# Substitutions in a minibinder against a Vibrio t-SNARE coiled-coil homology protein

The surface that the binder covers lies mostly along the helical N-terminal part of the target, a t-SNARE coiled-coil homology domain-containing protein from Vibrio. Hydrophobic side chains run along it, flanked by charged ones, and a tryptophan from the C-terminal loop lies nearby. The 94-residue binder meets this surface with its first and third helices. All structures, and all verdicts on whether a substitution helps, harms or leaves binding alone, come from computation rather than measurement.

Target sequence: MAEQNIGQILQAFNSIESKIREQSGMLRELTAQVKALEGQNKQLVQLVHQLKSPSAPPAEQFDSGKAEFQNSVTKSLKSIEEQSKKTMDMIKANGGAKKRAWP

Starting binder sequence: SIAEEYREEFEELAELAFEFVEEIIDEEDVEDFRLAKRYLRIGYELFVAEPEEEGSIEERIEAREAAMLRGLRIMKRVLRRLLRRIRRRRRRRR

The predicted pose of the binder on its target:
């Protein structure tokens, strides 16, 4: 019946909405954690430089470690974003070229 | 697997919804239906776009979510309106 079909479609769209909100929330939370960790790392490196006796060039070590940490975190963020993108790509790609042309 | 299930479910639902609704919509619902289609497509296209700048990630997350939610909200409104209209017509026929 038309009433039953519309009801089922409404329920499915509600489910999709919930998953989109969940994924967006996870992405926001990860972004905040990355920013907090980056800030903490910067403070720790500066504190170590102030307390530490002169030895190896700290600026080189600091730049290398920060760059690697930032790269790793950025990759993780992009990986999560790519998963969300793949979910949406799969919705679109499941239609293929034909489905991309849908209304 | 899980991703494939999402693709199959969304594609099938969107296709079924648009075909079914096109047969029964009245002129006053056509604009809302067309708008819902547009927002859903825009939301998907925004999500596919590659983030190039690190500083814009938060803005892209917000834009993606806003576009998809708006399209879903409009589509649900159209569907609920159609459901009420179908029920009224059936009652009047009896």
């Amino acid at each position: 019946m038309a009433e039953q079909n519309i009801g089922q479609i409404l329920q499915a769209f509600n489910s999709i909405e919930s998953k989109i909100r969940e994924q967006s929330g996870m992405l926001r939370e990860l972004t905040a954690q990355v920013k907090a960790l980056e800030g903490q790392n910067k403070q720790l490196v500066q504190l170590v430089h102030q307390l530490k006796s002169p030895s190896a060039p700290p600026a080189e070590q600091f730049d290398s470690g920060k760059a690697e940490f930032q790269n790793s975190v950025t990759k993780s963020l992009k990986s999560i974003e790519e998963q969300s993108k793949k979910t949406m790509d799969m919705i679109k790609a499941n239609g293929g070229a034909k489905k991309r042309a849908w209304p | 697997s899980i991703a494939e299930e999402y693709r199959e479910e969304f594609e099938e639902l969107a296709e079924l919804a648009f075909e079914f609704v096109e047969e029964i919509i009245d002129e006053e619902d056509v604009e809302d239906f067309r708008l819902a289609k547009r927002y859903l497509r825009i939301g998907y296209e925004l999500f596919v776009a590659e983030p190039e700048e690190e500083g814009s990630i938060e803005e892209r997350i917000e834009a993606r979510e806003a576009a998809m939610l708006r399209g879903l909200r409009i589509m649900k409104r159209v569907l609920r309106r159609l459901l009420r209209r179908i029920r009224r017509r059936r009652r009047r026929r009896r």

Each mutant is made from the best design so far and compared with it. Substitutions always refer to the binder.

## Charged positions on the first and third helices

E9R reverses the charge of Glu9, a first-helix residue with no steady target contact. The mutant ranks about the same and is set aside. The model gives no confident pose, so the contacts of Arg9 cannot be read.

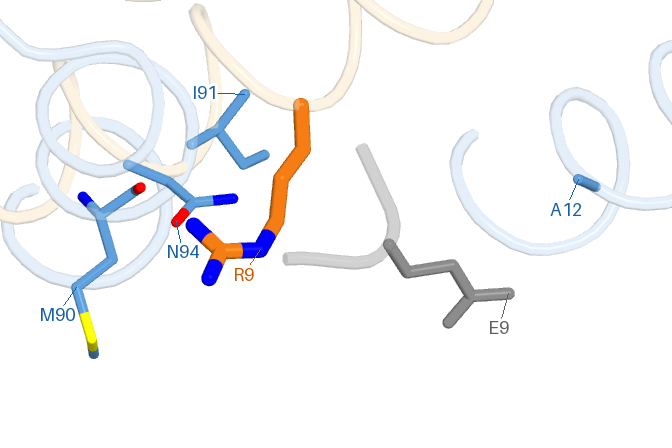
E9R, laid onto the earlier design's pose, is shown with target Ala12, Met90, Ile91 and Asn94 (old side chain gray, new one orange, target residues blue). Throughout, dashed lines are the polar contacts of just the one model drawn; the description keeps to bonds found in a majority of the models.

E62R replaces a third-helix glutamate that forms a salt bridge with target Arg28. Predicted binding is essentially unchanged, and Glu62 stays. The pose shifts and Arg62 only grazes Arg28. This bridge may be dispensable because binder Glu65 also pairs with Arg28 in the starting design.

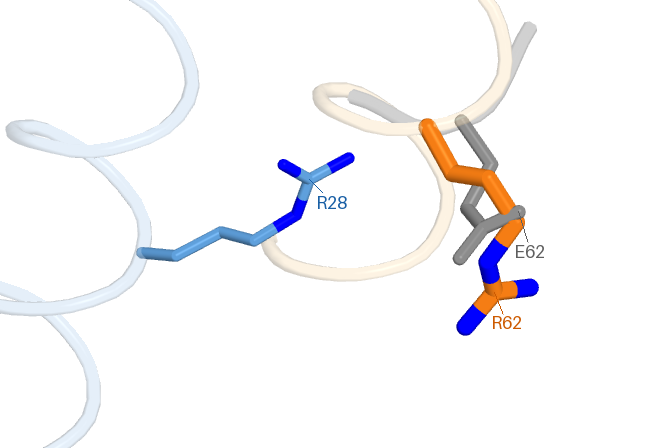
E62R is shown with target Arg28.

## The target's N-terminal end and C-terminal loop

F20M alters the first helix where Phe20 rests against target Ile6. Predicted binding is stronger, and Met20 is carried forward. In a shifted pose, the methionine lies against target Ile9, while binder Phe18, Val21 and Leu82 gain contact with target Phe13, Ile9 and Ile6, respectively. A flexible hydrophobic chain probably lets the helices settle together more easily than a rigid ring does.

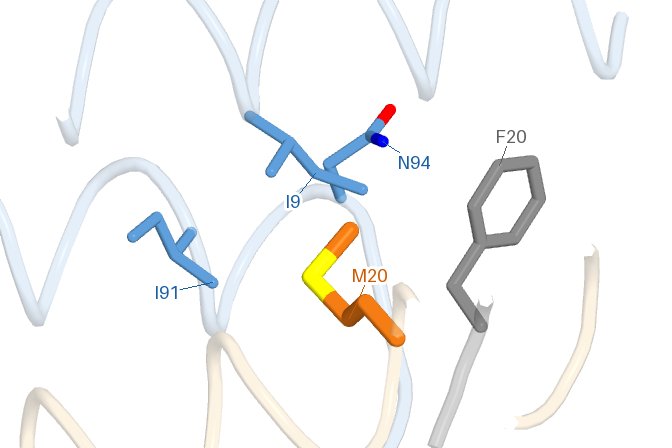
F20M is shown with target Ile9, Ile91 and Asn94.

E15W and I86L come together. Glu15, on the first helix, brushes target Ala101 and Trp102, and Ile86, on the third, brushes target Ala2 and Ile6. The ranking hardly moves, so neither is kept. Trp15 finds no lasting partner, Leu86 packs against target Ala2, and binder Val21 loses target Ile9. These small gains and losses may cancel.

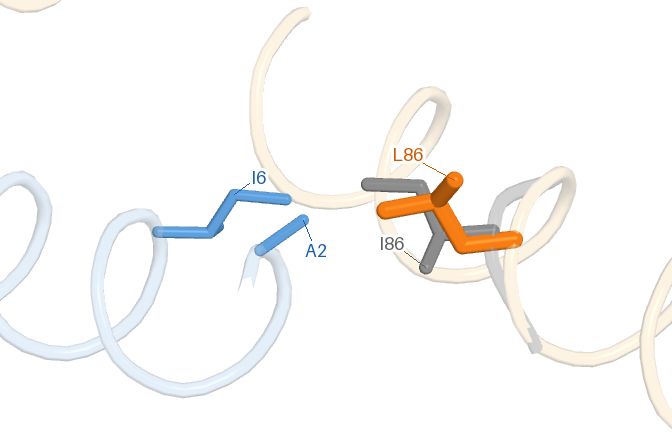
I86L is shown with target Ala2 and Ile6.

E15T changes the same lightly engaged glutamate, while E62D shortens the acid paired with target Arg28. This mutant ranks better and becomes the best design so far. Thr15 just reaches target Pro103, and Asp62 preserves the salt bridge. Binder Tyr6 gains target Gln23, although binder Val21 and Leu69 lose their packing on target Ile9 and Arg21. The contacts offer no clear explanation, and neither substitution can be credited alone.

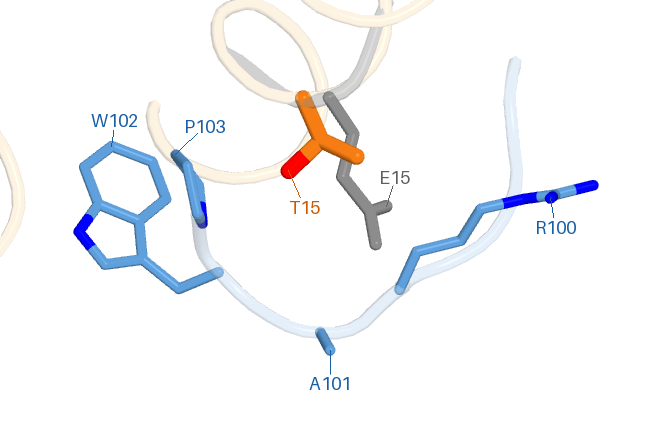
E15T is shown with target Arg100, Ala101, Trp102 and Pro103.

## Along the target's hydrophobic stripe

I2M changes a first-helix residue with no steady target contact, and L72T changes a third-helix leucine lying against target Phe13, Ile16, Glu17 and Ile20. The pair is predicted to boost binding, and both are retained. Met2 also lacks a steady partner, while Thr72 packs against target Phe13 and Glu17 and hydrogen bonds to the latter. Binder Tyr6, Arg7 and Val48 gain target Met26, Ala93 and Gly95, respectively. Threonine, with a methyl and a hydroxyl, may suit this border between nonpolar and charged surface, though its effect is not isolated.

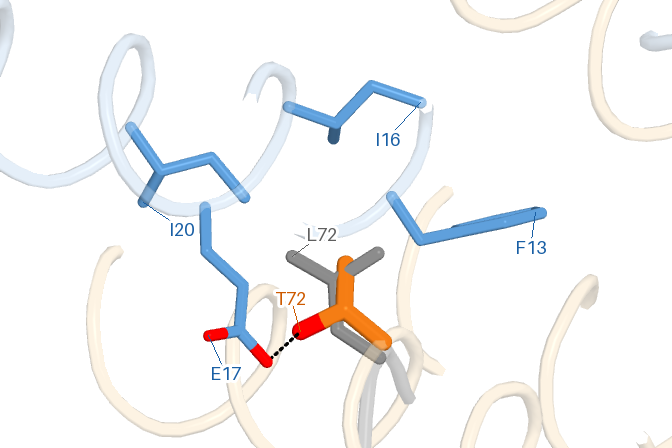
L72T is shown with target Phe13, Ile16, Glu17 and Ile20.

E19D shortens a first-helix acid that has no regular partner, and M20F restores the ring in place of the methionine touching target Ile9. By the model, this mutant is less likely to bind, and it is dropped. Asp19 remains unengaged, and Phe20 reaches target Ala2, Asn5 and Ile9. Binder Tyr6, however, loses its hydrogen bond to the backbone of target Lys19 and its packing on target Met26. The result agrees with the earlier preference for methionine, although aspartate's low helix propensity could contribute.

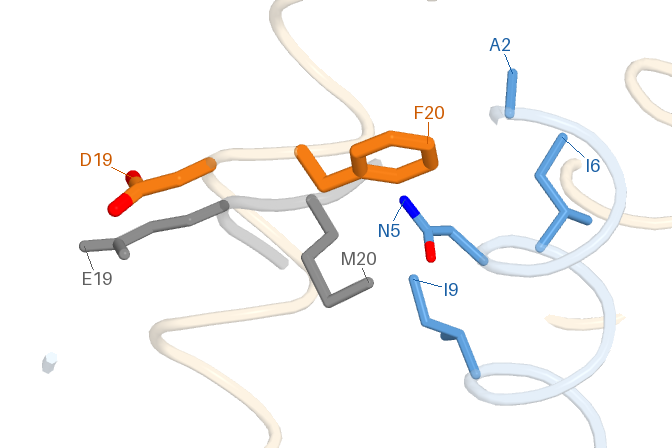
M20F and E19D are shown with target Ala2, Asn5, Ile6 and Ile9.

E65D and L83I both fall on the third helix. Glu65 packs against target Ser24 and forms a salt bridge with Arg28, while Leu83 covers target Glu3 and Ile6. Predicted binding is far weaker, and both are discarded. Asp65 keeps the bridge and hydrogen bonds to Ser24, and Ile83 keeps the leucine's partners. Yet the pose shifts, and binder Ala3, Tyr6 and Arg7 lose contacts with target Met90, Lys19 and Ala93. A shorter acid or a β-branched side chain may hold the helix in a poorer position, but their effects cannot be separated.

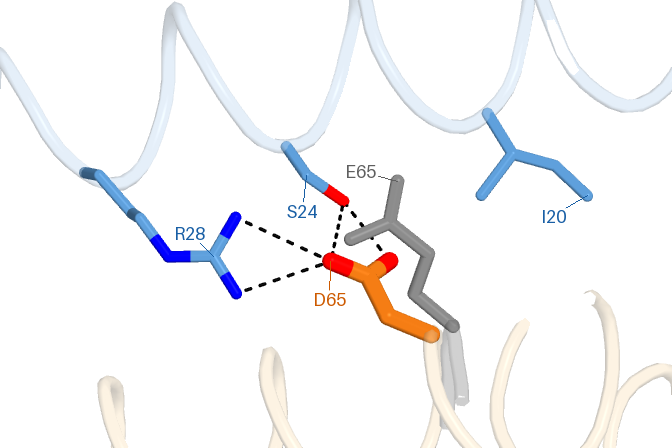
E65D is shown with target Ile20, Ser24 and Arg28.

M68F replaces the third-helix methionine that lies on target Ile20. The mutant ranks worse, so Met68 stays. Phe68 still touches Ile20, but binder Ala3 loses target Met90, and binder Tyr6 loses both target Met26 and its hydrogen bond to the target Lys19 backbone. The bulkier ring plausibly disturbs the seating of the neighbouring first helix.

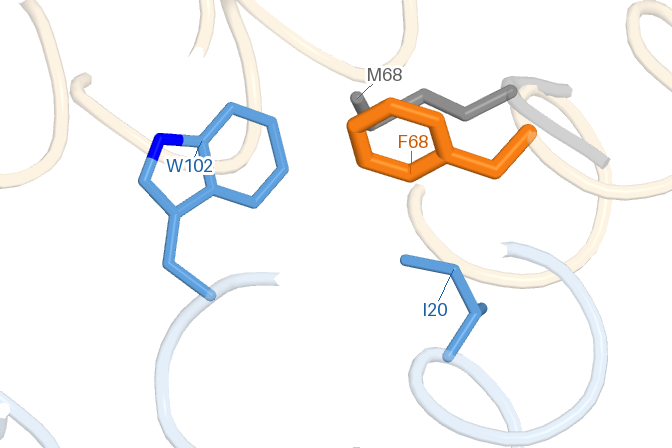
M68F is shown with target Ile20 and Trp102.

## The first helix opposite target Ala12 to Gln23

Y6I removes the tyrosine that hydrogen bonds to the backbone of target Lys19 and packs against target Gln23 and Met26. It comes with E53P, in a binder loop with no steady target contact. The model finds this mutant more likely to bind, making it the best design so far. The pose shifts and binder Ile6 lies against target Lys19, Ile20 and Gln23, while Pro53 stays unengaged. Binder Phe10 and Leu13 gain target Phe13, and Leu13 also gains target Ala12, as binder Ala3 and Arg7 release target Met90 and Ala93. The compact isoleucine may bring the helix closer to the hydrophobic stripe, and proline may stiffen the loop. Either could account for the gain.

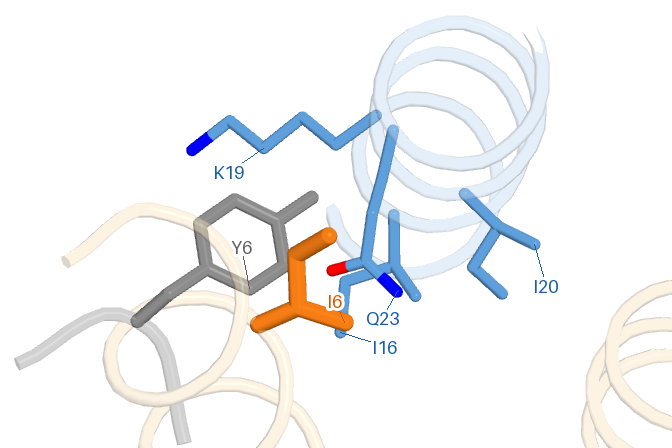
Y6I is shown with target Ile16, Lys19, Ile20 and Gln23.

L13A and M75V shrink two hydrophobic side chains. Leu13 touches target Ala12, Phe13 and Ile16, and Met75, on the third helix, touches target Phe13. Predicted binding holds about level, and the pair is not adopted. Both smaller residues still reach Phe13. New contacts from binder Met2, Arg7 and Thr15 to target Met26, Lys99 and Trp102 may offset the lost packing.

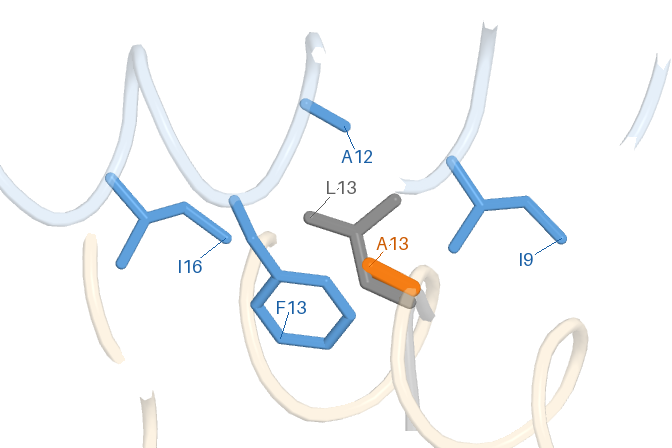
L13A is shown with target Ile9, Ala12, Phe13 and Ile16.

E9A truncates Glu9, which by now packs against target Ile16 and forms a salt bridge with target Lys19. The substitution is predicted to diminish binding and is rejected. Ala9 only skims Ile16, the bridge is gone, the pose shifts, and binder Ile24 loses target Ala2. Glutamate seems to supply both a nonpolar stem and a matching charge. It had neither contact when E9R was tested, which may explain why that substitution made little difference.

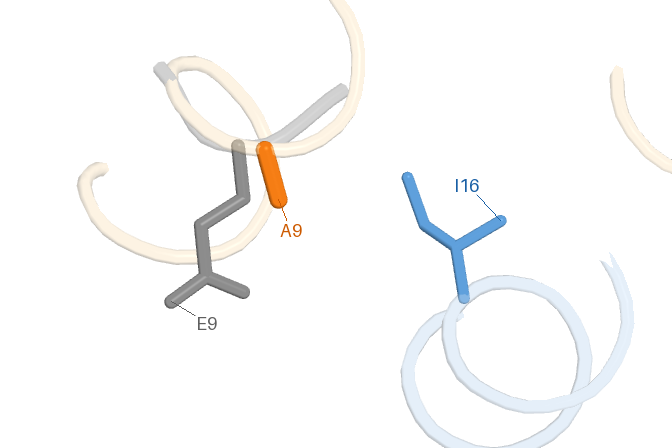
E9A is shown with target Ile16.

A14L enlarges the alanine that sits against target Trp102, and E54D shortens a loop residue with no steady target contact. Predicted binding is weaker, and neither is kept. Leu14 meets target Ile16 instead, while Asp54 remains unengaged. In the shifted pose, binder Ile6 and Glu9 lose target Lys19, which binder Phe10 and Leu13 now touch. Leucine probably crowds the site and displaces the helix, although it is not tested alone.

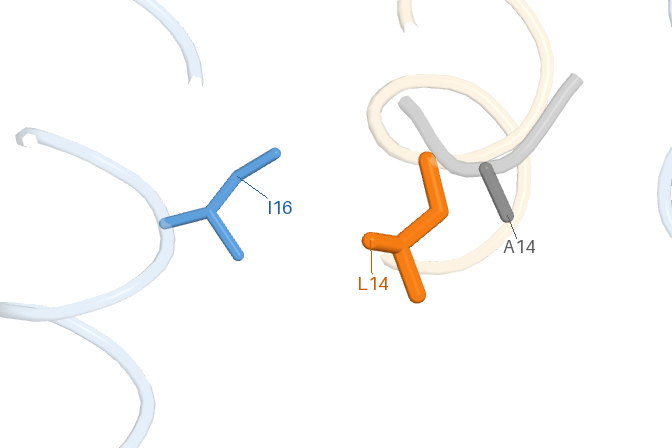
A14L is shown with target Ile16.

## Contacts around target Ala2 to Glu17

I24V trims the first-helix isoleucine that packs against target Ala2 and Ile6. It accompanies R81K, at a third-helix position with no steady partner. The mutant ranks on a par with the best design so far, which stands. Val24 retains only glancing contact with those residues, and Lys81 gains none. The pose shifts, and binder Met2, Glu11 and Ile57 reach target Met26, Arg100 and Met88, perhaps in compensation.

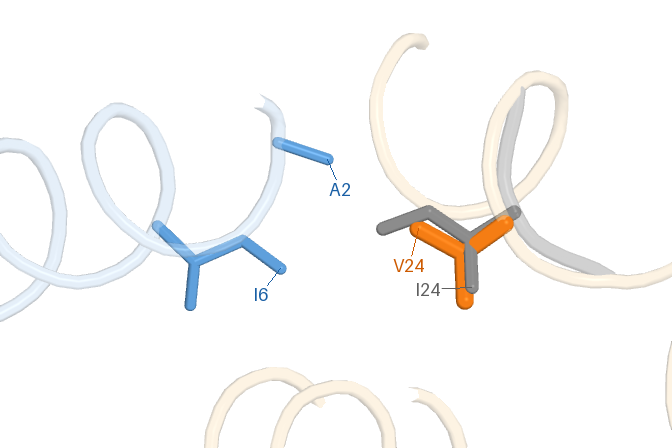
I24V is shown with target Ala2 and Ile6.

L13A and R81K are next combined, again removing the leucine on target Ala12, Phe13 and Ile16 and the unengaged arginine. The model sees no real difference, and both original residues stay. Ala13 touches only target Phe13, and Lys81 has no steady partner. Together with the earlier L13A mutant, this suggests that the leucine's extra reach adds little.

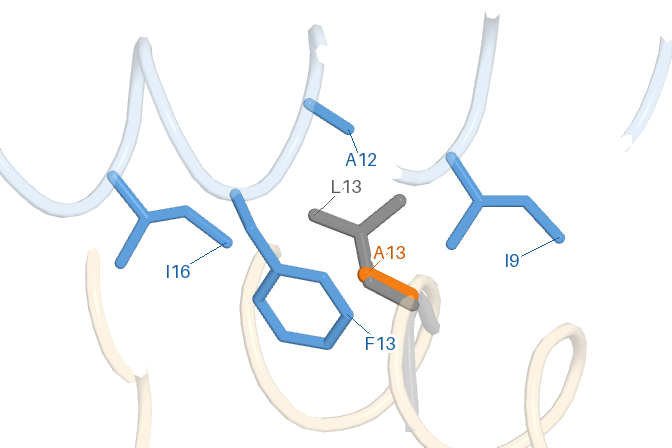
L13A is shown with target Ile9, Ala12, Phe13 and Ile16.

M20N and K76S introduce short polar side chains. Met20 at this stage covers target Ile6 and Ile9. Lys76, on the third helix, packs against target Leu10 and Phe13, hydrogen bonds to Asn14 and forms a salt bridge with Glu17. The mutant ranks worse and is not pursued. Asn20 keeps only Ile9, Ser76 loses the bridge and hydrogen bond and scarcely reaches the target, and the pose shifts. Both changes uncover hydrophobic surface, so either may be responsible.

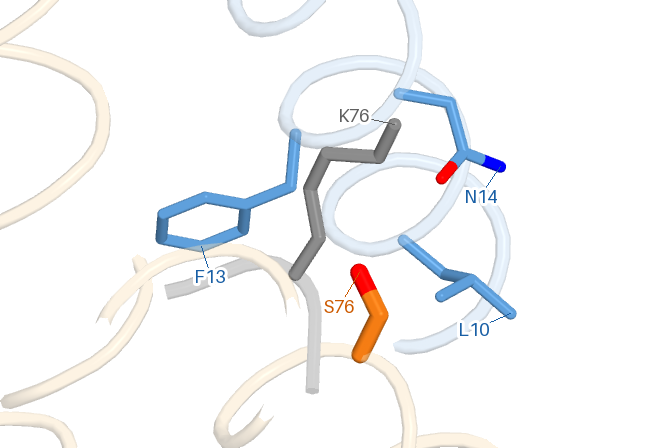
K76S is shown with target Leu10, Phe13 and Asn14.

## The margins of the first helix

A3G and F18M alter residues that lightly touch target Gln23 and Trp102, respectively. Predicted binding is much the same, and neither is carried forward. The Gly3 backbone hydrogen bonds to target Asn94, and Met18 packs against target Trp102. Binder Thr15 gains a hydrogen bond to Trp102, but binder Arg7 nears the like-charged target Arg100 and binder Glu58 loses target Thr31. These effects may balance out.

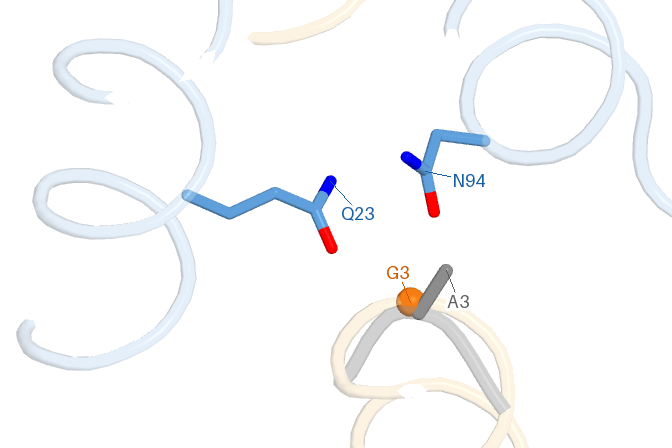
A3G is shown with target Gln23 and Asn94.

R7T replaces an arginine that now has no steady target contact. The ranking is practically unchanged, and Arg7 remains. Thr7 is equally unengaged, which probably explains the tolerance. Binder Met2 gains target Met26, and binder Ala3 and Thr15 form hydrogen bonds with target Gln23 and Trp102, without evident benefit.

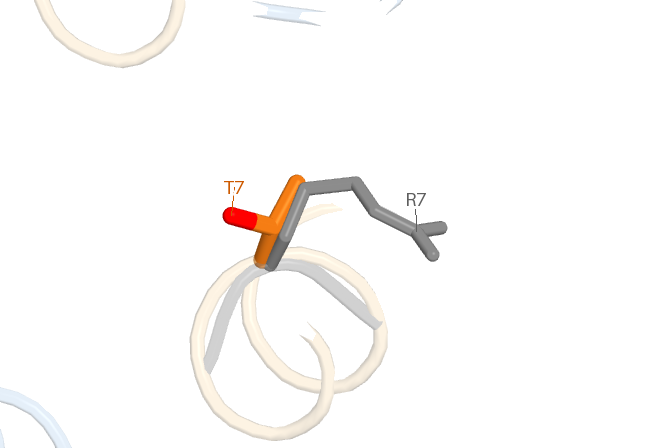
R7T is shown with no target residue close enough to be drawn.

## The interface as a whole

The best design overall is the one reached with Y6I and E53P, which also carries I2M, E15T, F20M, E62D and L72T. It ranks far better than the starting design, and its predicted interface is confident.

Final binder sequence: SMAEEIREEFEELATLAFEMVEEIIDEEDVEDFRLAKRYLRIGYELFVAEPEPEGSIEERIDAREAAMLRGTRIMKRVLRRLLRRIRRRRRRRR

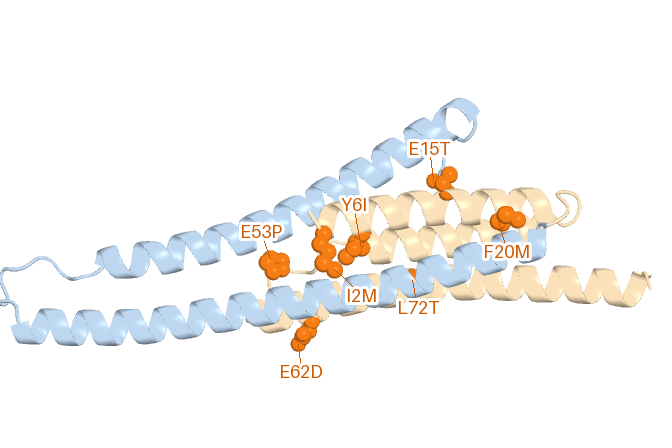
The final complex is shown with the target pale blue, the binder pale orange and the side chains that differ from the start as orange spheres.

The predictions favor hydrophobic cover along target Ile6, Ile9, Leu10, Phe13, Ile16 and Ile20, supplied by binder Ile6, Phe10, Met20, Met68, Leu79 and Leu83, among others. Flexible methionine is preferred to phenylalanine at binder positions 20 and 68. Isoleucine at binder position 6, threonine at 72 and alanine at 14 also appear suitable, though all were judged in paired substitutions.

Beside this stripe, the predictions favor long charged side chains that both pack and pair: binder Glu9 with target Lys19 and, less certainly, binder Lys76 with target Glu17 and binder Glu65 with target Arg28. Binder Glu58, Arg87 and Arg90 form further salt bridges with target Lys35 and Glu3 but are untested. Binder positions 7, 13, 62 and 81 tolerate the changes tried.

By the model, the things to avoid are added bulk at binder positions 14, 20 and 68, truncation of Glu9, short polar residues at 20 and 76 together, and above all E65D combined with L83I.